The binder covers a surface of hypersensitive response-inducing protein made up of a loop with an exposed phenylalanine and the neighboring strands, which offer valine, threonine and proline alongside polar groups. It lays two helices across this patch. Every structure and binding effect described here is a computed prediction, not a measurement.

Target sequence: MQFFTTASLFAAAVASAAVMPRQETYTVFDVTNFSAECLSHGGACIYSFNVVQHNNGEFIPTECDNSVRGDGVLPALSNGQCKDSSRTFNVTKNADGTYTLSVTQPVTPSSDEEGSHTITADQIELNEDDQQVYVGPKNFTLQSAPSTISK

Starting binder: SDDVKAAILERFKFGMDNILERGKEEPEYGIWQGDRLLDQILRVGHEEAIAYVKRRMAEFKASIQ

Computed backbone of the complex, before any changes:
């Protein structure tokens, strides 16, 4: 199993870890087909994406989406549901204008895992109807919290 | 195709190995996540991956008694 230990983990992990001394994070989930947009009809905003556990062999993605009433501005969202899954997601609207997507799942009867990713403000634009829409990468990873920080 | 089947097999082998490596220190994680992976493989229907995962899970469960 040489490719597991040598190529991809070194390149990605080293680049991320070099910025933060003694911070230990890992990739928890892979997100694909991420979209976030506010609709001009009906006054709704929609978050939608697919998710799998990172490098745990999961092949069939979980579909997560939620429609939230909005006025053209992407809202925060708590306790978003995923189809036929114990996975849930939150979207946090941060004070600096960024948004944080987090996904949580039980991994044992007594423990959960959570991964998160922050969307930068320049990845949110207004469309031709003055409704906010996500225009960043549709695929990205969700990282664990640093292991030395708990509270 | 044969190339796709082989890639799927390697994905499941890699995933099972990762789950059970962590399972050495967290046996409950190994059991629960291993069983979840088996459920996925059964829905995909990849015979060789099913056999691999079933064997590794049986060995793991025996090792922790």
């Amino acid at each position: 199993m040489q490719f597991f230990t040598t190529a991809s983990l070194f390149a990605a992990a080293v680049a991320s870890a070099a910025v933060m001394p003694r911070q230990e994070t890992y990739t928890v989930f892979d997100v694909t087909n991420f979209s976030a947009e506010c609709l001009s009809h009906g006054g709704a905003c929609i978050y939608s994406f697919n998710v799998v556990q990172h490098n745990n062999g999961e092949f069939i993605p979980t579909e997560c989406d939620n429609s939230v009433r909005g006025d053209g501005v992407l809202p925060a969202l708590s306790n978003g549901q995923c189809k036929d899954s114990s996975r849930t997601f939150n979207v946090t609207k941060n004070a600096d204008g960024t948004y944080t997507l987090s996904v949580t799942q039980p991994v044992t009867p007594s423990s959960d895992e959570e991964g998160s990713h922050t969307i930068t403000a320049d990845q949110i634009e207004l469309n031709e109807d003055d409704q906010q829409v996500y225009v960043g990468p549709k695929n990205f990873t969700l990282q664990s919290a640093p292991s030395t920080i708990s509270k | 195709s044969d190339d796709v089947k082989a890639a799927i097999l390697e994905r499941f082998k890699f995933g099972m190995d990762n789950i059970l490596e962590r399972g050495k220190e967290e046996p409950e994680y190994g059991i629960w996540q291993g069983d979840r992976l088996l459920d996925q493989i059964l829905r995909v229907g990849h015979e060789e991956a099913i056999a691999y995962v079933k064997r590794r899970m049986a060995e793991f469960k025996a090792s922790i008694q």

The binder's first helix runs along target loop residues Asn55 to Phe59. Its second helix spans both that loop and the target stretch from Pro106 to Ser110. Each variant is made from, and compared with, the working design, meaning the best one so far. All substituted residues belong to the binder.

## I19H and L37Q

Ile19 rests against target Asn56, and Leu37 against target Gly57. With both replaced, predicted binding is weaker, and the starting design stays. No reliable pose emerges. Polar side chains may cover this part of the loop less well than aliphatic ones, though either substitution could be responsible.

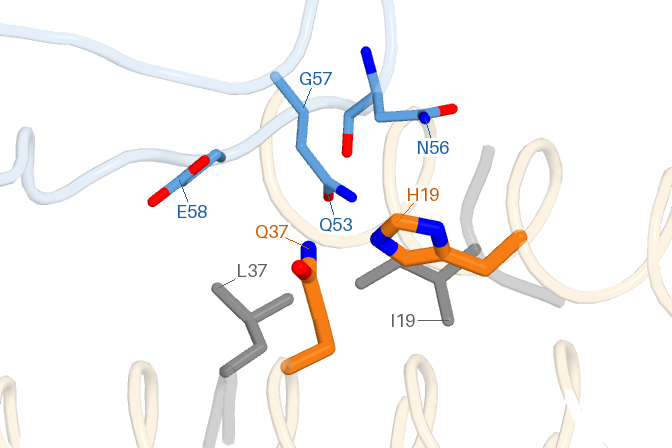
L37Q and I19H near target Gln53, Asn56, Gly57 and Glu58, with old side chains in gray, new ones in orange and target residues in blue. Each close-up shows one of several predicted models, with close polar atoms joined by dashes; the text follows the consensus of the predictions, so the two can differ.

## Q33F and Q40R

Gln33 hydrogen bonds to target Gln53 and the backbone of target Val107, against which it also packs. Gln40 lies on target Glu58 and Ile60 and bonds to the latter's backbone. Predicted binding is much weaker, and the variant cannot be placed with confidence. A glutamine amide both donates and accepts hydrogen bonds, an ability the replacements probably fail to supply.

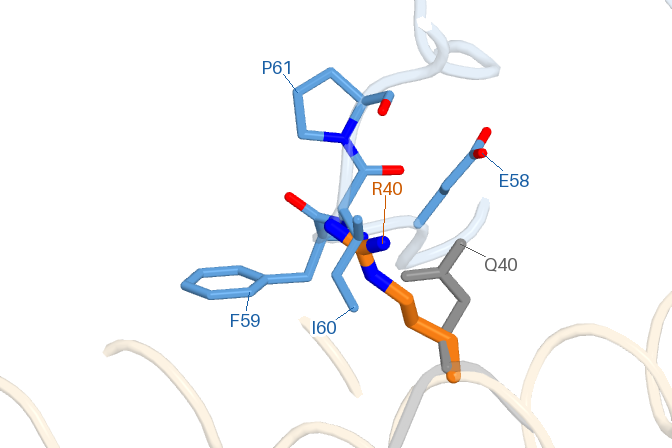
Q40R, overlaid on the earlier design's pose, with target Glu58, Phe59, Ile60 and Pro61.

## Q33L and R43I

Gln33 bridges target Gln53 and Val107, while Arg43 only grazes target Ile60. This pair gives far weaker predicted binding and an uncertain pose. Leucine is close to glutamine in size but has no polar group, so lost hydrogen bonding is a plausible cause, although R43I may contribute.

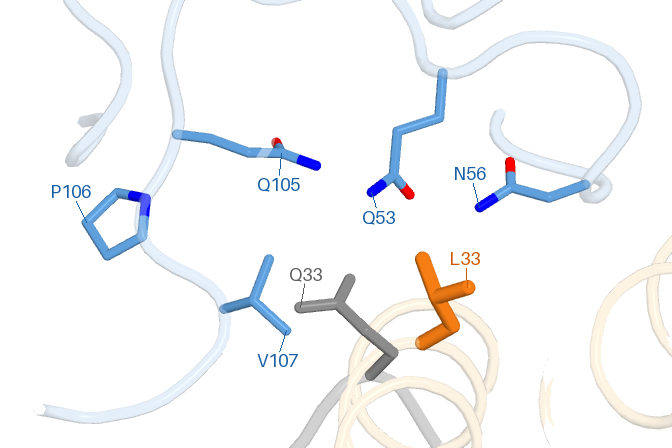
Q33L among target Gln53, Asn56, Gln105, Pro106 and Val107.

## E10L and Y29Q

Glu10 has no lasting contact with the target, whereas Tyr29 leans on target Val107. Predicted binding weakens sharply. There is no dependable structure to inspect, but removing an aromatic ring from a nonpolar contact seems the likelier cost.

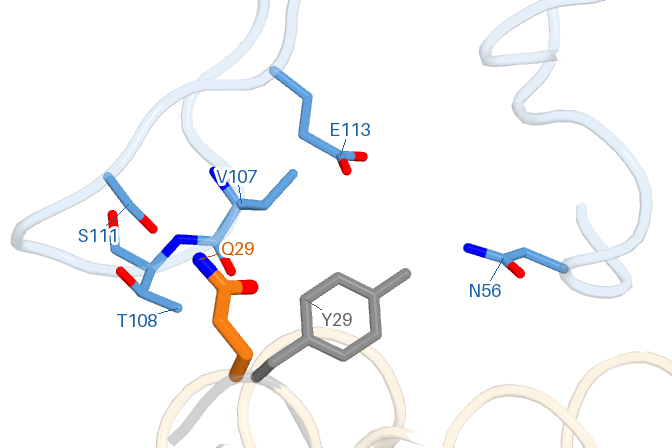
Y29Q, overlaid on the earlier design's pose, with target Asn56, Val107, Thr108, Ser111 and Glu113.

## I41A

Ile41, in the second helix, makes no consistent target contact. Predicted binding is stronger with alanine, and I41A enters the working design. Ala41 does not engage the target either, and the binder loses packing of Phe12 on target Gly57 and of Gln40 on target Ile60. The contacts do not explain the gain; perhaps the helices settle together differently.

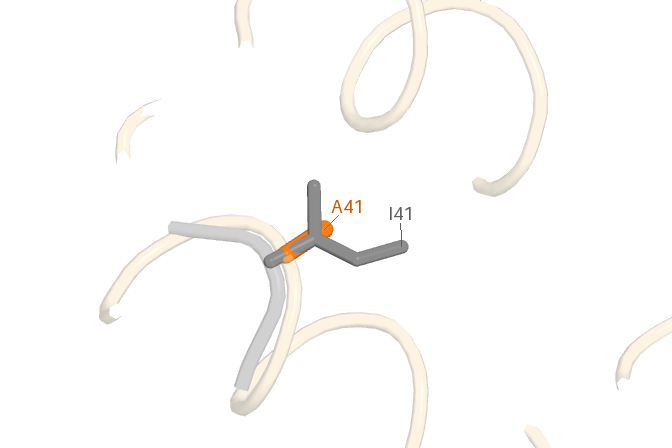
I41A, with no target residue near enough to show.

## D3A

Asp3 sits at the start of the first helix, off the interface. Predicted binding is essentially unchanged, so the working design stays as it is. Ala3 is also out of contact, and a new touch between binder Trp32 and target Val107 brings no evident benefit.

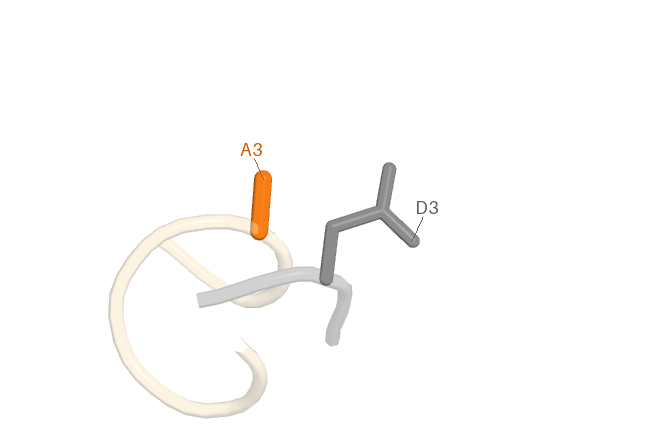
D3A, with no target residue within drawing range.

## E28D and R43K

Glu28 lies against target Thr108 and Pro109, and Arg43 now rests on target Ile60. Predicted binding stays about level, and the variant is set aside. Asp28 reaches only target Thr108, and Lys43 has no stable partner. Both charges are preserved, and the lost contacts appear dispensable.

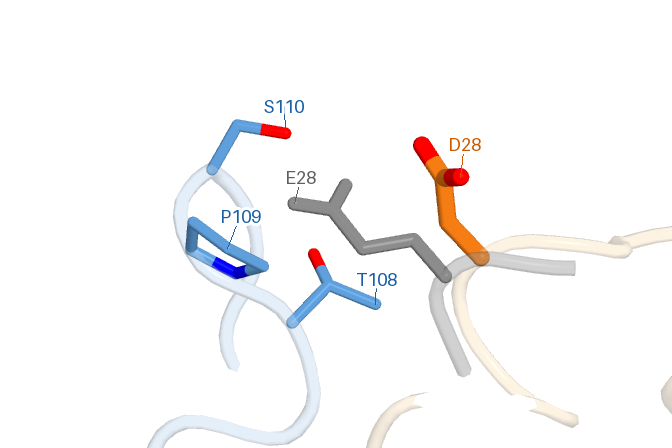
E28D beside target Thr108, Pro109 and Ser110.

## D3A and F12V

Asp3 is clear of the target, and Phe12 only brushes target Gly57. The result is much stronger predicted binding, and both substitutions are carried forward. Val12 packs against target Phe59, while Ala3 remains out of contact. Binder Gln40 gains a hydrogen bond to target Glu58 and packing on target Phe59, and binder Trp32 meets target Val107.

Because D3A alone made little difference, F12V probably supplies the gain. A compact hydrophobic side chain may leave room for the target's ring to settle between the helices.

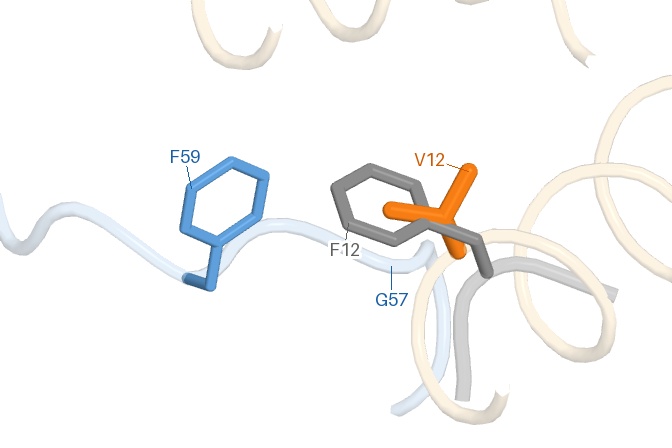
F12V next to target Gly57 and Phe59.

## G15S and Q33K

Gly15 skims target Asn55, Asn56 and Gly57, and Gln33 holds its bonds to target Gln53 and Val107. Predicted binding becomes far weaker, with no trustworthy pose. Serine may crowd the loop, and lysine cannot accept a hydrogen bond as glutamine can, but the effects cannot be separated.

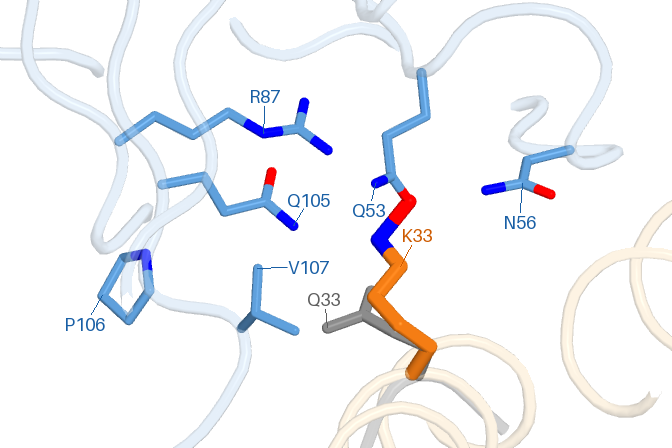
Q33K with target Gln53, Asn56, Arg87, Gln105, Pro106 and Val107.

## L37H

Leu37 covers target Gly57 and Phe59 in the working design. Histidine here makes predicted binding much weaker. It still touches target Gly57 and bonds to the backbone of target Asn56, but no longer packs against target Phe59, and binder Gln40 loses its bond to target Glu58. The new hydrogen bond apparently does not repay burying a polar ring.

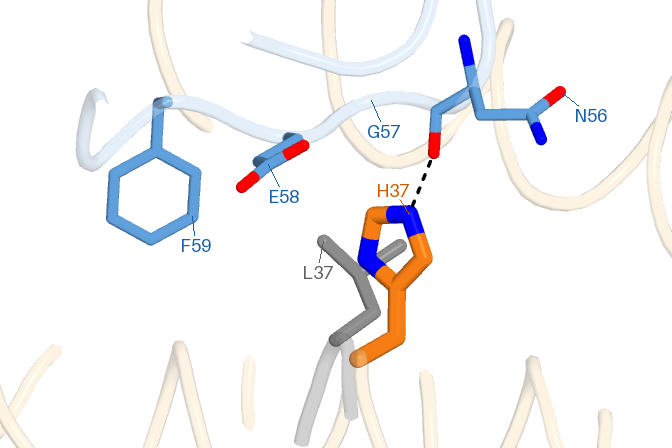
L37H against target Asn56, Gly57, Glu58 and Phe59.

## L37Y

The same leucine, over target Gly57 and Phe59, becomes tyrosine. Again, predicted binding is far weaker. Tyr37 packs against target Asn56 and Gly57 and bonds to their backbone. However, binder Ile19 and Tyr29 lose contact with target Asn56, and binder Gln33 stops packing on target Val107. The large ring seems to make its contacts at its neighbors' expense.

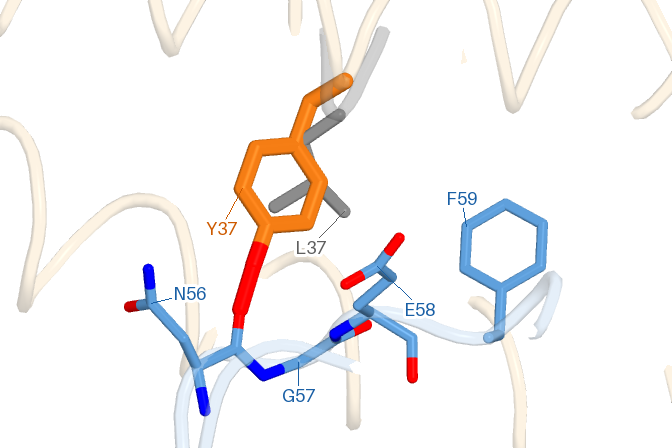
L37Y against target Asn56, Gly57, Glu58 and Phe59.

## R43P and V44A

Arg43 touches target Ile60, and Val44 sits on target Phe59 and Ile60. A large weakening of predicted binding follows. Pro43 meets target Phe59, Ala44 loses hold of the target, and binder Ala41 forms backbone hydrogen bonds with target Phe59 and Ile60. Binder Arg11, Arg36 and Gln40 all give up contacts. Proline probably distorts the helix while alanine removes hydrophobic cover.

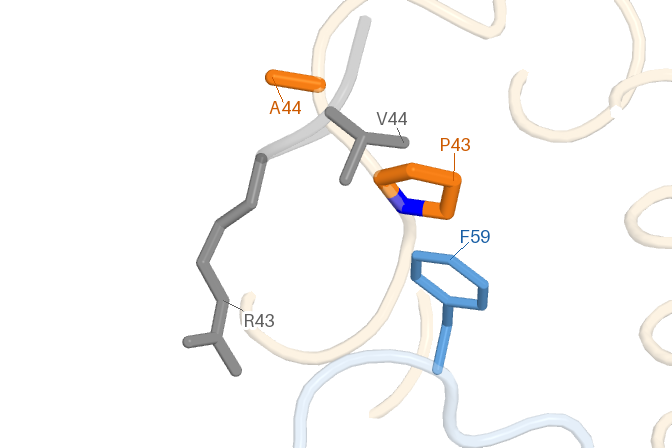
R43P and V44A near target Phe59, with the old binder overlaid on the new pose.

## E28D and L37I

Glu28 contacts target Thr108 and Pro109, and Leu37 contacts target Gly57 and Phe59. Predicted binding comes out stronger, and both substitutions join the working design. Asp28 keeps only target Thr108, Ile37 lies on target Gly57 and Glu58, and binder Arg36 loses a hydrogen bond to target Gln105.

Isoleucine may fit the loop better while remaining nonpolar. The earlier neutral pair containing E28D points that way, but neither substitution is tested alone.

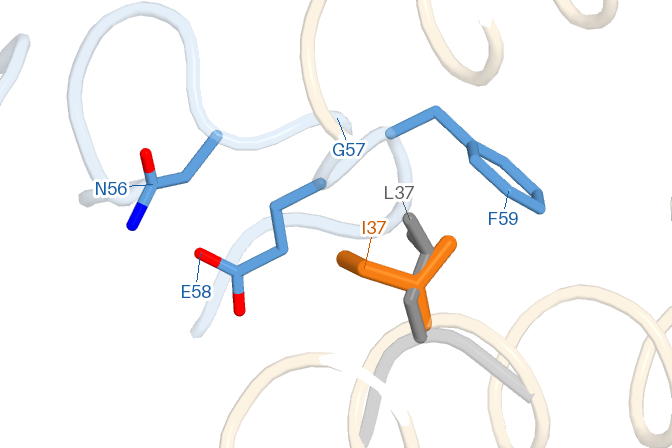
L37I against target Asn56, Gly57, Glu58 and Phe59.

## N18G and Q33K

Asn18 bonds to the backbone of target Asn55, and Gln33 links target Gln53 and Val107. Together the substitutions leave predicted binding much weaker. Gly18 has no stable contact and may loosen the helix. Lys33 still bonds to target Gln53 and adds a salt bridge to target Glu113, but drops the backbone bond to target Val107. The charge pair seems a poor trade for bonds to the target backbone.

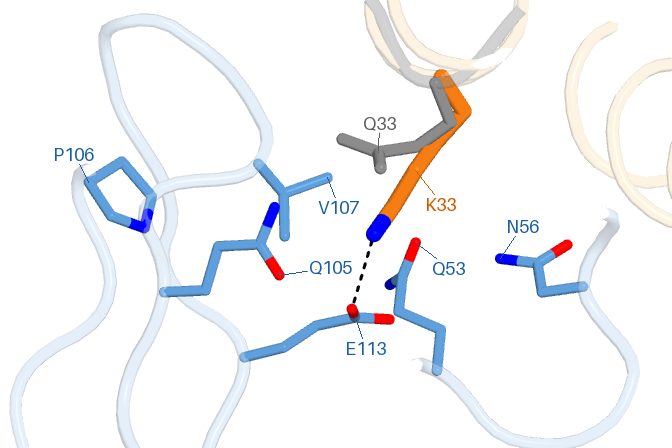
Q33K with target Gln53, Asn56, Gln105, Pro106, Val107 and Glu113.

## R11P and Q33M

Arg11 lies along target Gly57 and Phe59 and bonds to the backbone of target Glu58, while Gln33 bonds to target Gln53 and Val107. Predicted binding is far weaker for this variant. Pro11 scarcely reaches target Gly57, and Met33 touches target Val107 without hydrogen bonding. Binder Arg36 regains target Gln105, but binder Val44 leaves target Ile60. Lost polar anchors and a proline within a helix could both contribute.

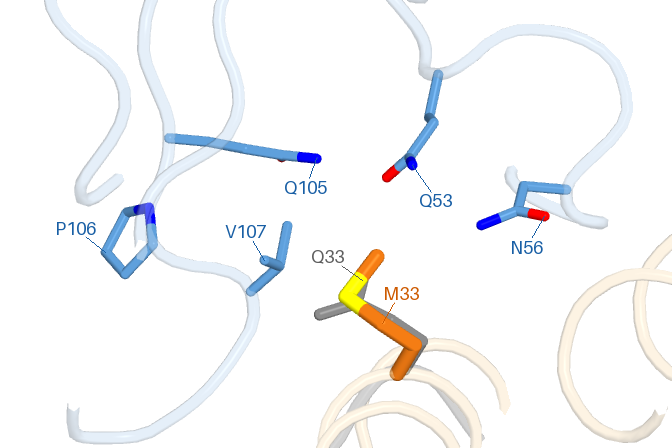
Q33M among target Gln53, Asn56, Gln105, Pro106 and Val107.

## F14Y and R22Y

Phe14 rests on target Asn55, and Arg22 forms a salt bridge with target Glu113. With the two tyrosines, predicted binding is much weaker and the pose is unresolved. Losing the salt bridge is a reasonable explanation, though the added hydroxyl at position 14 may also matter.

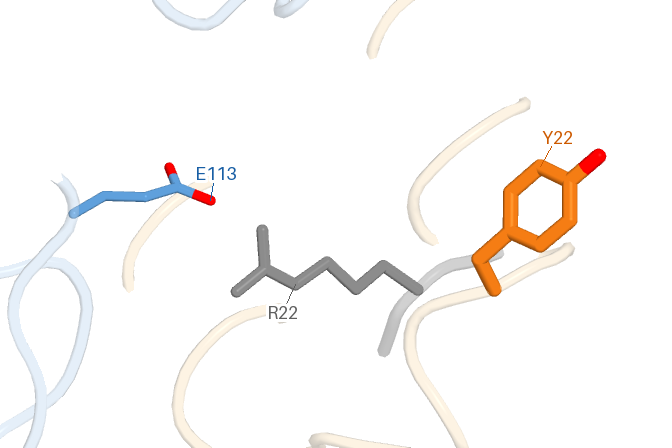
R22Y, overlaid on the earlier design's pose, beside target Glu113.

## What the predictions favor

The best design of the series carries D3A, F12V, E28D, L37I and I41A. Its interface is modelled with confidence, and its predicted binding is much stronger than that of the starting binder.

Final binder: SDAVKAAILERVKFGMDNILERGKEEPDYGIWQGDRILDQALRVGHEEAIAYVKRRMAEFKASIQ

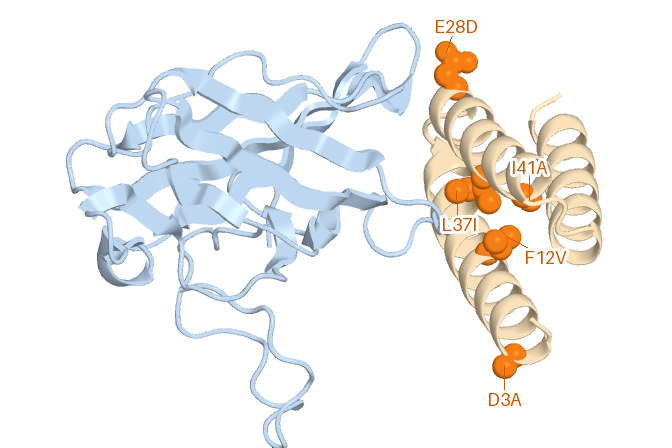
The final complex, with the target in pale blue, the binder in pale orange and side chains that differ from the start as orange spheres.

The predictions favor compact aliphatic side chains around target Gly57 to Ile60, supplied by binder Ile8, Val12, Ile37 and Val44, with a small alanine nearby at position 41. The aromatic rings of binder Tyr29 and Trp32 cover target Val107.

They also favor polar groups that reach the target backbone, as binder Arg11, Asn18, Gln33 and Gln40 do, and a positive Arg22 opposite target Glu113. Every variant replacing Gln33 has far weaker predicted binding, although each carries a second substitution.

The clearest things to avoid are polar rings at binder position 37 and, probably, a bulky ring at position 12. Variants with proline in either contact helix also fare poorly. On this surface, an added hydrogen bond or salt bridge is not predicted to help when it displaces existing packing or backbone bonds.